# Mutants of a minibinder against a Clostridium phosphotransferase

The target was phosphoenolpyruvate--glycerone phosphotransferase from Clostridium.

Target sequence: MISLVLLSHSKKLVQGLKELIMQMTPEIDLYMVGGTADGGIGSDYDETLKVLKEAYREEGVIVLFDLGSTYMTVDMVMDEIEEERKNKIKIIDAALVEGGVTAAVAISSGSDLETIEETLKPLKLGKI

Starting binder: SKKEREQMERLQALGQILLQLYRELNEAEEIADGELREERKRVISEQISAAFREIFRVAAEPVQ

Folding the sequences together gives this model.
Amino acid sequence: MISLVLLSHSKKLVQGLKELIMQMTPEIDLYMVGGTADGGIGSDYDETLKVLKEAYREEGVIVLFDLGSTYMTVDMVMDEIEEERKNKIKIIDAALVEGGVTAAVAISSGSDLETIEETLKPLKLGKI
Amino acid sequence: SKKEREQMERLQALGQILLQLYRELNEAEEIADGELREERKRVISEQISAAFREIFRVAAEPVQ
Repeated sequence: MISLVLLSHSKKLVQGLKELIMQMTPEIDLYMVGGTADGGIGSDYDETLKVLKEAYREEGVIVLFDLGSTYMTVDMVMDEIEEERKNKIKIIDAALVEGGVTAAVAISSGSDLETIEETLKPLKLGKI
Repeated sequence: SKKEREQMERLQALGQILLQLYRELNEAEEIADGELREERKRVISEQISAAFREIFRVAAEPVQ
């Protein structure tokens, strides 16, 4: 099953989104990183790397993020990922709330990685 | 509980409607007639917005 990773500079934001998603699709593999290690607003390189490794699936990983600064962190983390795994990790520039709900439902329905990327296209925001 | 399961089932059904609407939106992008294309996209986008509003409304219902 494809896994879903939600990244935000705010822990409370991603916790709230996770609660909605798990109500709808309790069976999916959902991961999140929000805020800094000390509980502040921002990104956490080490936690993001740890979570991406735990979330990795041969079927694929969908990564959604709130802001371009969060994207910068995951882009750097990708340098630490084994080259043969990078093609399975899709960091998608989509609206986080709508994209998270839509991706979760698509994963739950058995959609493959390419289909999910296509489904999320109308939600592109240009954050990258 | 029975109420929680019914709420989840309603949310899952709305999720399937949402996926169908996004598929229709992507298909509408292929319409050659620009005026018809934009009208179809507008109607579908309105339906997508309504589906999200219903998802959040249902998710907020108490399940005591």

All structures and outcomes below were computational predictions rather than laboratory measurements.

## Q12A and I55L

Predicted binding, given Q12A and I55L, dropped. Binder Q12 had hydrogen-bonded to the backbone of target M24, which an alanine side chain cannot do. On the binder's second helix, L55 lay against target L20 instead of M24. Weaker engagement of M24 may explain the decline, and neither mutation was kept.

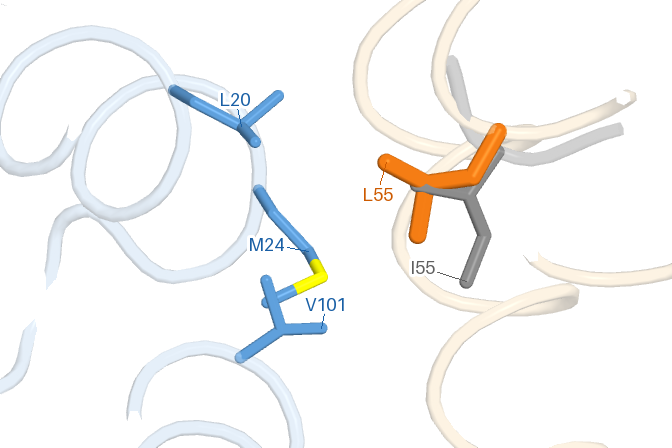
I55L near target L20, M24 and V101, with the old side chain gray, the new one orange and target residues blue. These views use one predicted model apiece and draw its polar contacts as dashes; a bond that most other predictions lack is treated as absent in the text.

## Q16Y and N26Y

Carrying Q16Y and N26Y, the binder was predicted to bind worse than the starting design. Both first-helix amides had formed hydrogen bonds, Q16 to target S109 and N26 to the backbone of target E118. The tyrosines instead rested on target V105 and on E118, K121 and P122, respectively, while binder Y22 lost T119 and P122. Aromatic bulk was apparently a poor exchange.

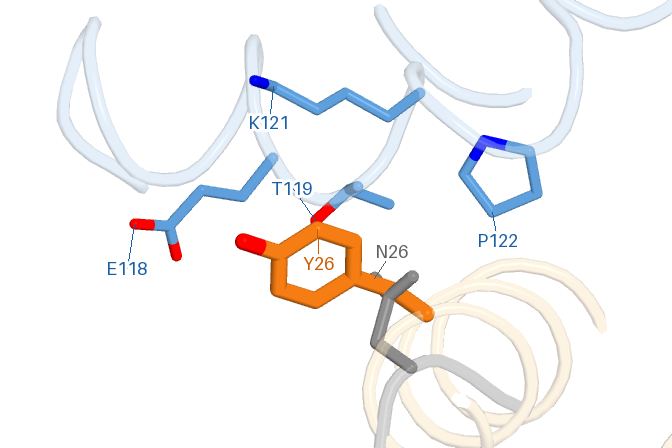
N26Y with target E118, T119, K121 and P122.

## N26S, F52L and I55V

By the model's reckoning, the N26S/F52L/I55V mutant was a far weaker binder than the starting design. It could not be placed reliably on the target. Smaller side chains may have fallen short of target E118, E98 and V101, and M24, respectively.

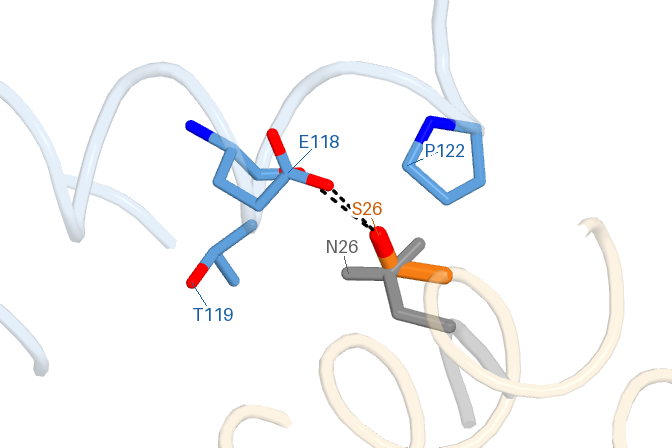
N26S with target E118, T119 and P122.

## L19I, Y22F and A59M

Modelled binding with L19I, Y22F and A59M stayed about level. Binder I19 still covered target V105 and A106, and F22 retained T102, T119, P122 and L123, suggesting that the tyrosine hydroxyl was dispensable. M59 reached target L20, but the hydrogen bonds from binder positions 7 and 59 to Q23, and from N26 to E118, disappeared. The mutations were not adopted.

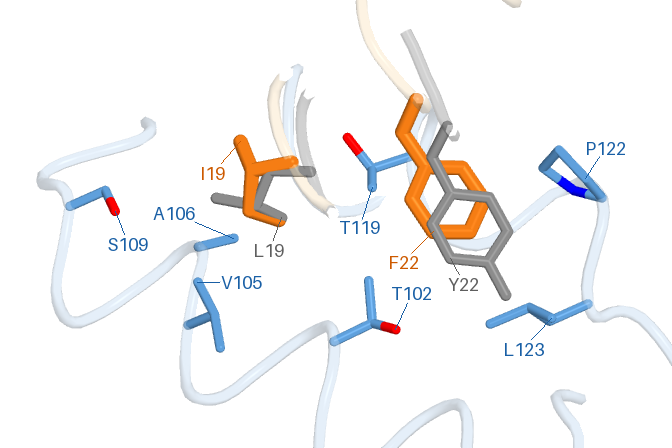
Y22F and L19I with target T102, V105, A106, T119, P122 and L123.

## L19I, N26Q and A59V

With L19I, N26Q and A59V, the binder was expected to bind worse than the starting design. I19 additionally touched target T119, but the longer Q26 lay against P122 without bonding to E118, and V59 traded a backbone hydrogen bond to Q23 for contact with L20. Binder Y22 also lost target T102 and T119, possibly compounding the cost.

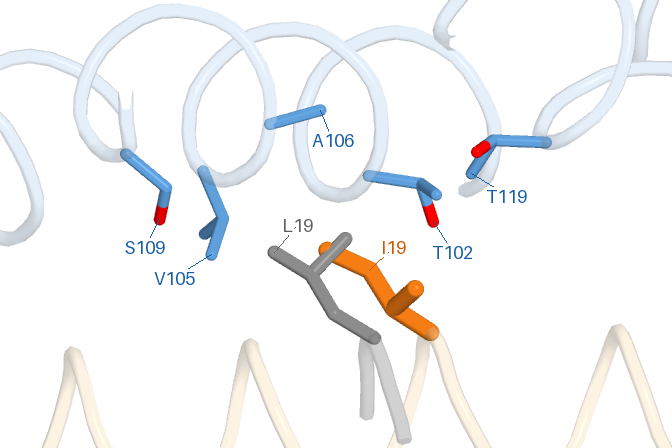
L19I with target T102, V105, A106, S109 and T119.

## L11H, F52W and A59P

The model judged the L11H/F52W/A59P mutant weaker than the starting design. Binder L11 had lain across target Q23 and M24, whereas histidine only grazed M24. P59, a residue poorly suited to helices, made no lasting contact. W52 preserved the contacts with target E98 and V101, so the other mutations seemed likelier causes.

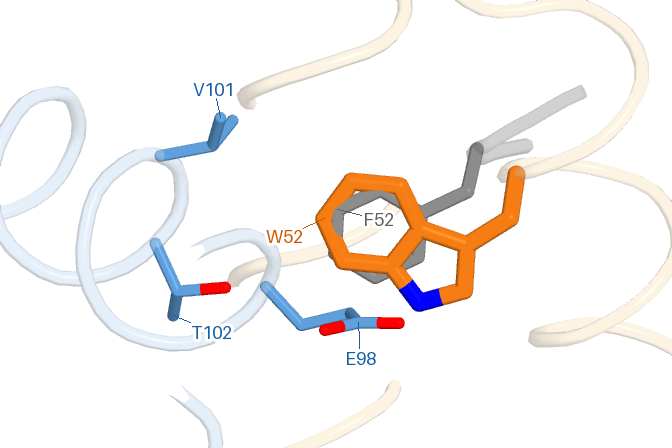
F52W with target E98, V101 and T102.

## Y22H, N26K and I55V

Computed binding, given Y22H, N26K and I55V, fell sharply, and no dependable complex emerged. Histidine may have been too polar for the patch around target P122 and L123. The mutant also gave up the amide that bonded to target E118 and shortened the side chain facing M24.

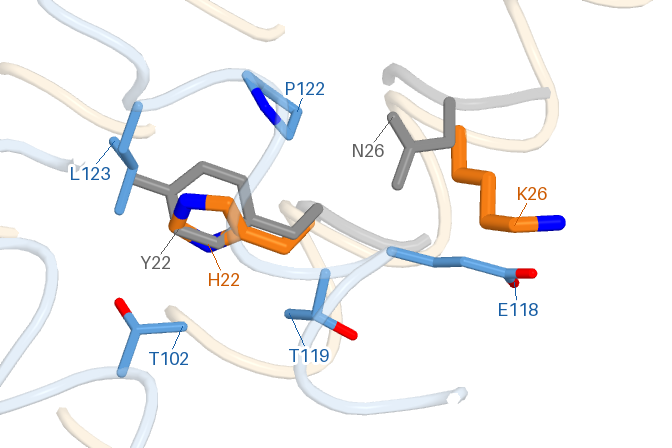
Y22H and N26K with target T102, E118, T119, P122 and L123.

## F52E and F56L

Carrying F52E and F56L, the binder was predicted to bind far worse than the starting design. Its position on the target became uncertain. Binder F52 had covered target E98 and V101, and F56 had covered L20 and V97. Placing a carboxylate near E98 plausibly added repulsion to the loss of nonpolar surface.

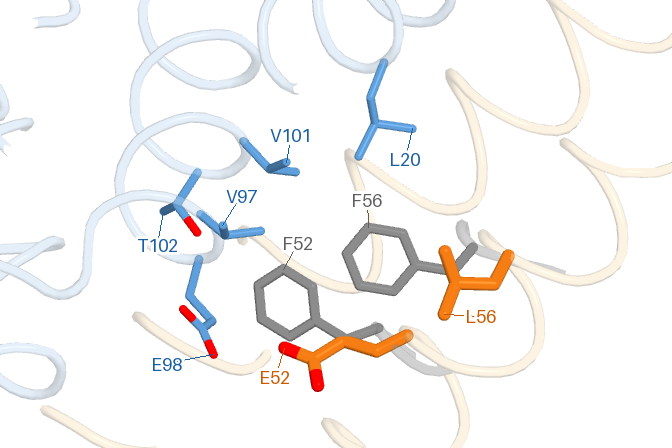
F52E and F56L with target L20, V97, E98, V101 and T102.

## L19I and Y22M

By the model's reckoning, the L19I/Y22M mutant was a stronger binder than the starting design. M22 retained the tyrosine's contacts with target T102, T119, P122 and L123, while binder I19 and L18 both gained T102. Flexible methionine may have let the first helix settle closer around this threonine. Both mutations were carried forward in the best design so far.

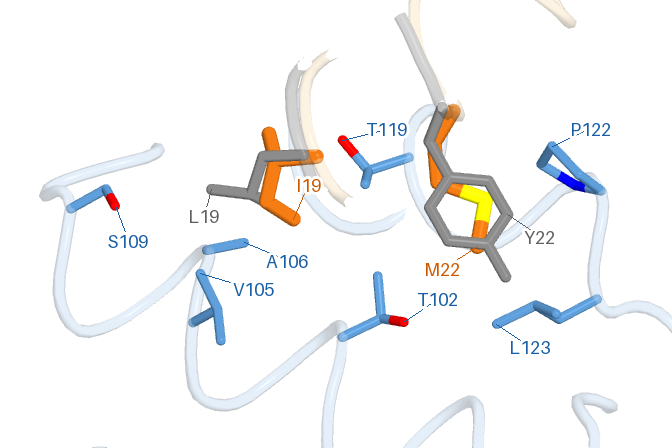
Y22M and L19I with target T102, V105, A106, T119, P122 and L123.

## Q7T and F52N

Predicted binding after Q7T and F52N dropped steeply. The short binder T7 lost the hydrogen bond to target Q23. F52 had by now spanned target E98, V101 and L123, but the small, polar asparagine merely brushed E98. Binder L18 and M22 also lost T102, and I55 lost M24, suggesting a wider loosening.

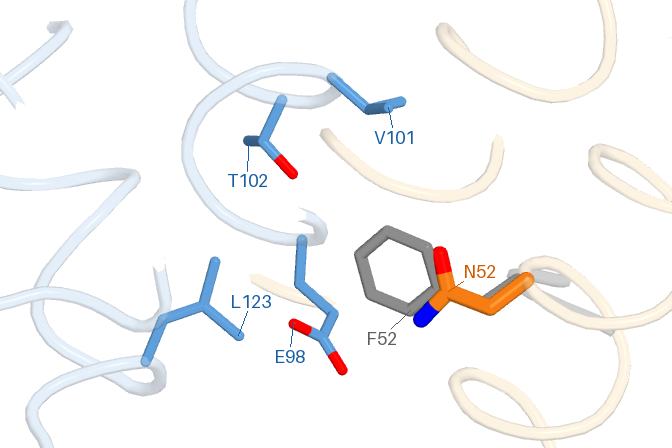
F52N with target E98, V101, T102 and L123.

## Q12R, M22A and F52Y

With Q12R, M22A and F52Y, the binder was expected to bind much worse than the best design so far. No trustworthy arrangement was found. Alanine could hardly fill the site around target T102 and L123, arginine might not reproduce the bond to M24, and tyrosine put a hydroxyl near E98 and V101. Their separate effects remained unknown.

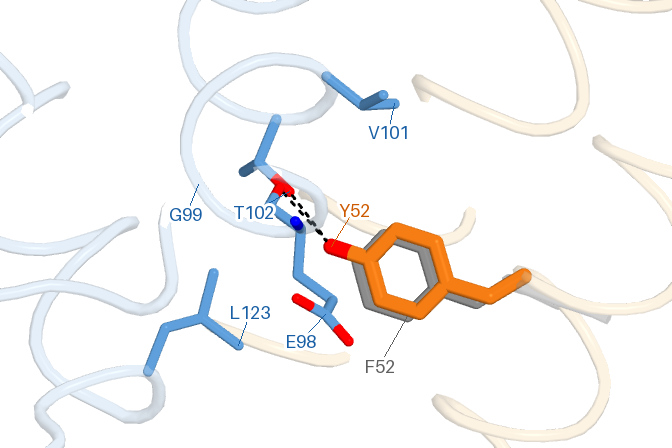
F52Y with target E98, G99, V101, T102 and L123.

## Q16M and F52I

The model rated the Q16M/F52I mutant far weaker than the best design so far. Binder M16 exchanged the hydrogen bond to target S109 for contact with V105. I52 kept E98 but lost V101 and L123, so nonpolar character alone seemed insufficient there. Again, binder L18 and M22 left T102, and I55 left M24.

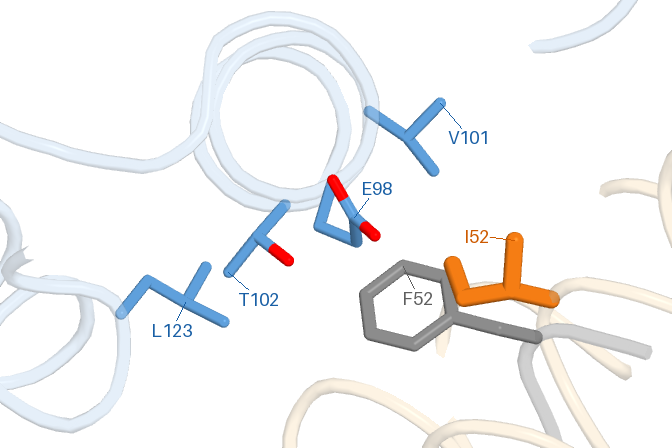
F52I with target E98, V101, T102 and L123.

## L18Q and N26S

Modelled binding, given L18Q and N26S, declined severely. The polar binder Q18 scarcely met target T102, which M22 also lost. S26 only skimmed target E118 and P122, probably being too short to reproduce the asparagine's hydrogen bond.

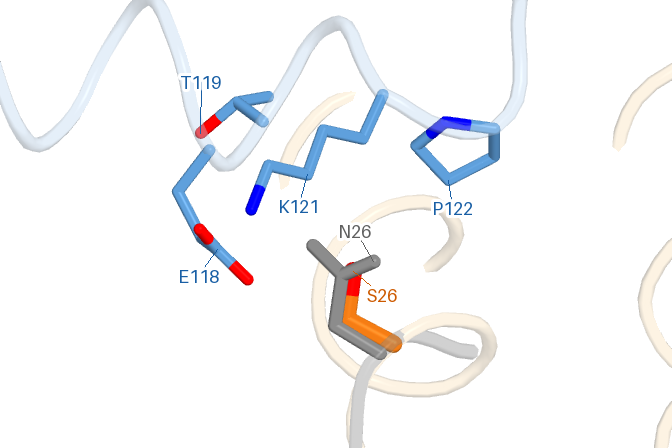
N26S with target E118, T119, K121 and P122.

## L18K and M22F

Carrying L18K and M22F, the binder was predicted to bind far worse than the best design so far. The model could not settle on a complex. F22 had been accommodated earlier, so the likelier, though unproven, cause was a charge replacing the leucine against target T102.

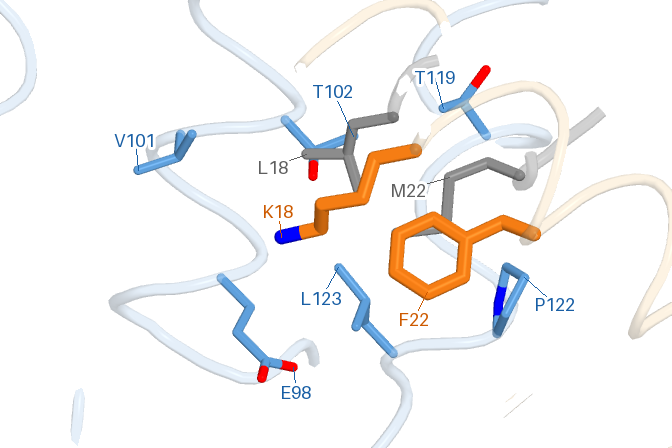
M22F and L18K with target T102, T119, P122 and L123.

## F52K and F56Y

By the model's reckoning, the F52K/F56Y mutant was far weaker than the best design so far, with no reliable bound structure. Although lysine could complement target E98, it presumably could not replace a ring over V101 and L123. Binder Y56 also brought a hydroxyl toward the nonpolar target L20 and V97.

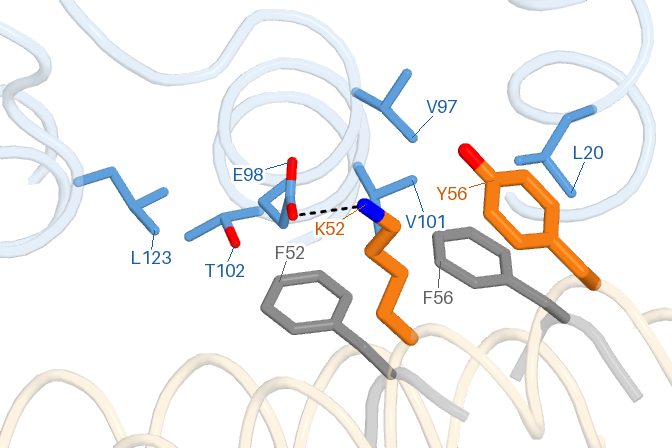
F52K and F56Y with target L20, V97, E98, V101, T102 and L123.

## I19M, M22A and L25F

Computed binding with I19M, M22A and L25F decreased. Binder A22 retained only target T119, and M19 lost T102 while reaching S109. F25 touched P122 just as leucine had. Larger neighbours apparently did not make up for the space vacated at position 22.

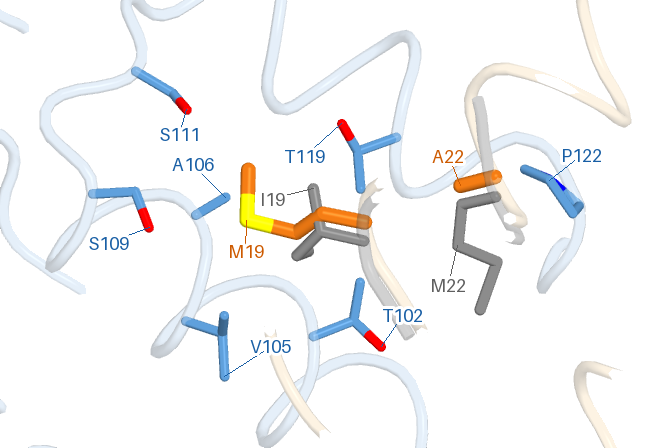
I19M and M22A with target T102, V105, A106, S109, T119 and P122.

## I19V, N26Q and I55K

With I19V, N26Q and I55K, the binder was expected to bind much worse than the best design so far, and its placement was unresolved. Valine offered less surface to target V105 and A106, glutamine had previously missed the E118 bond, and lysine brought a charge toward the nonpolar M24. Any of these could have contributed.

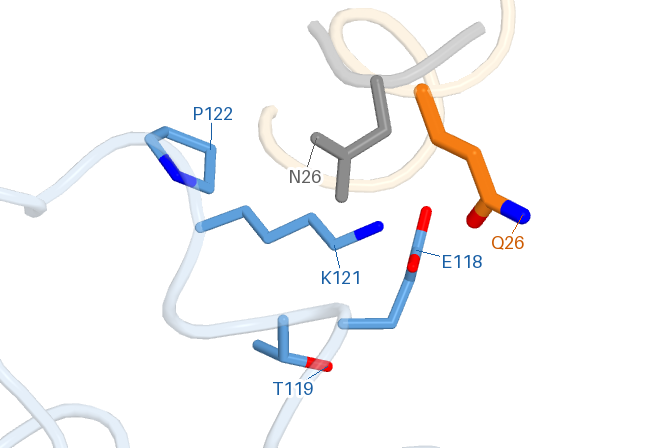
N26Q, laid onto the earlier design's pose, with target E118, T119, K121 and P122.

## L11E and F56L

The model rated the L11E/F56L mutant about equal to the best design so far. Binder E11 hydrogen-bonded to target Q23 and still lay against M24, while L56 kept L20 but lost V97. Binder M8 and Q12 gained contact with M24 as I55 lost it. Gains and losses may have cancelled, and neither mutation was kept.

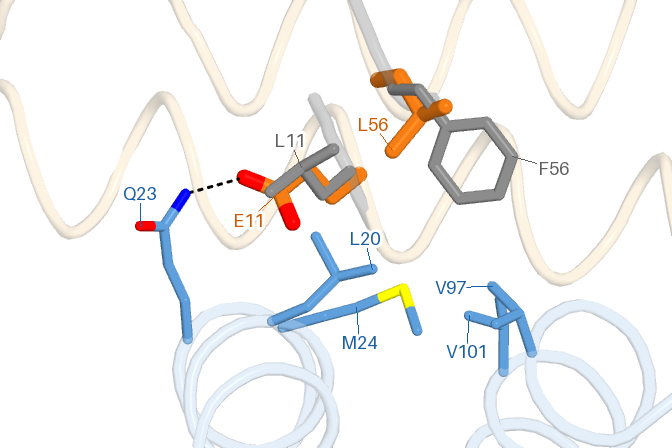
L11E and F56L with target L20, Q23, M24, V97 and V101.

## I19L, R23K and L25A

Predicted binding, given I19L, R23K and L25A, rose. The restored binder L19 covered target V105 and A106 but not T102, and A25 still touched P122. Neither arginine nor lysine at binder position 23 engaged the target consistently. The contacts did not explain the gain, and all three mutations were retained.

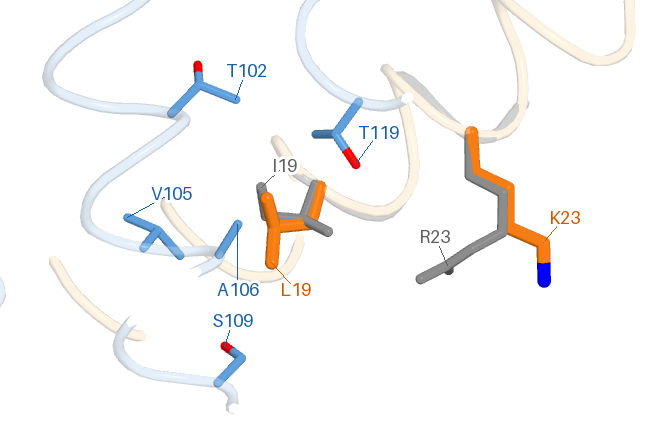
I19L and R23K with target T102, V105, A106, S109 and T119.

## The final design

The best design overall differed from the start by Y22M, R23K and L25A. It was predicted to bind far better, through a confidently modelled interface.

Final binder: SKKEREQMERLQALGQILLQLMKEANEAEEIADGELREERKRVISEQISAAFREIFRVAAEPVQ

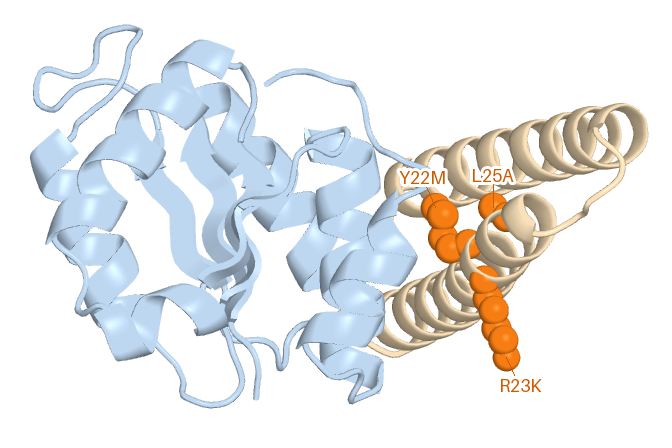
The final complex, with the target pale blue, the binder pale orange and side chains differing from the start as orange spheres.

## What the target wanted from a binder

The predictions favored a nonpolar core, although mutations always came in groups, leaving individual preferences inferred. On the first helix, this meant leucine at binder position 18 against target T102, leucine or isoleucine at 19 against V105 and A106, and a sizeable side chain at 22, preferably methionine, across T102, T119, P122 and L123. On the second, it meant F52 over target E98 and V101, I55 against M24, and phenylalanine or perhaps leucine at 56 against L20.

Around this core, the predictions favored hydrogen bonds from binder Q7 and the A59 backbone to target Q23, Q12 to the M24 backbone, Q16 to S109, and N26 to the E118 backbone. Alanine sufficed at binder position 25, and position 11 tolerated glutamate. The predictions argued against polar or charged residues at 18, alanine or histidine at 22, and any replacement of N26, F52 or I55, since every mutant bearing such a change fared worse.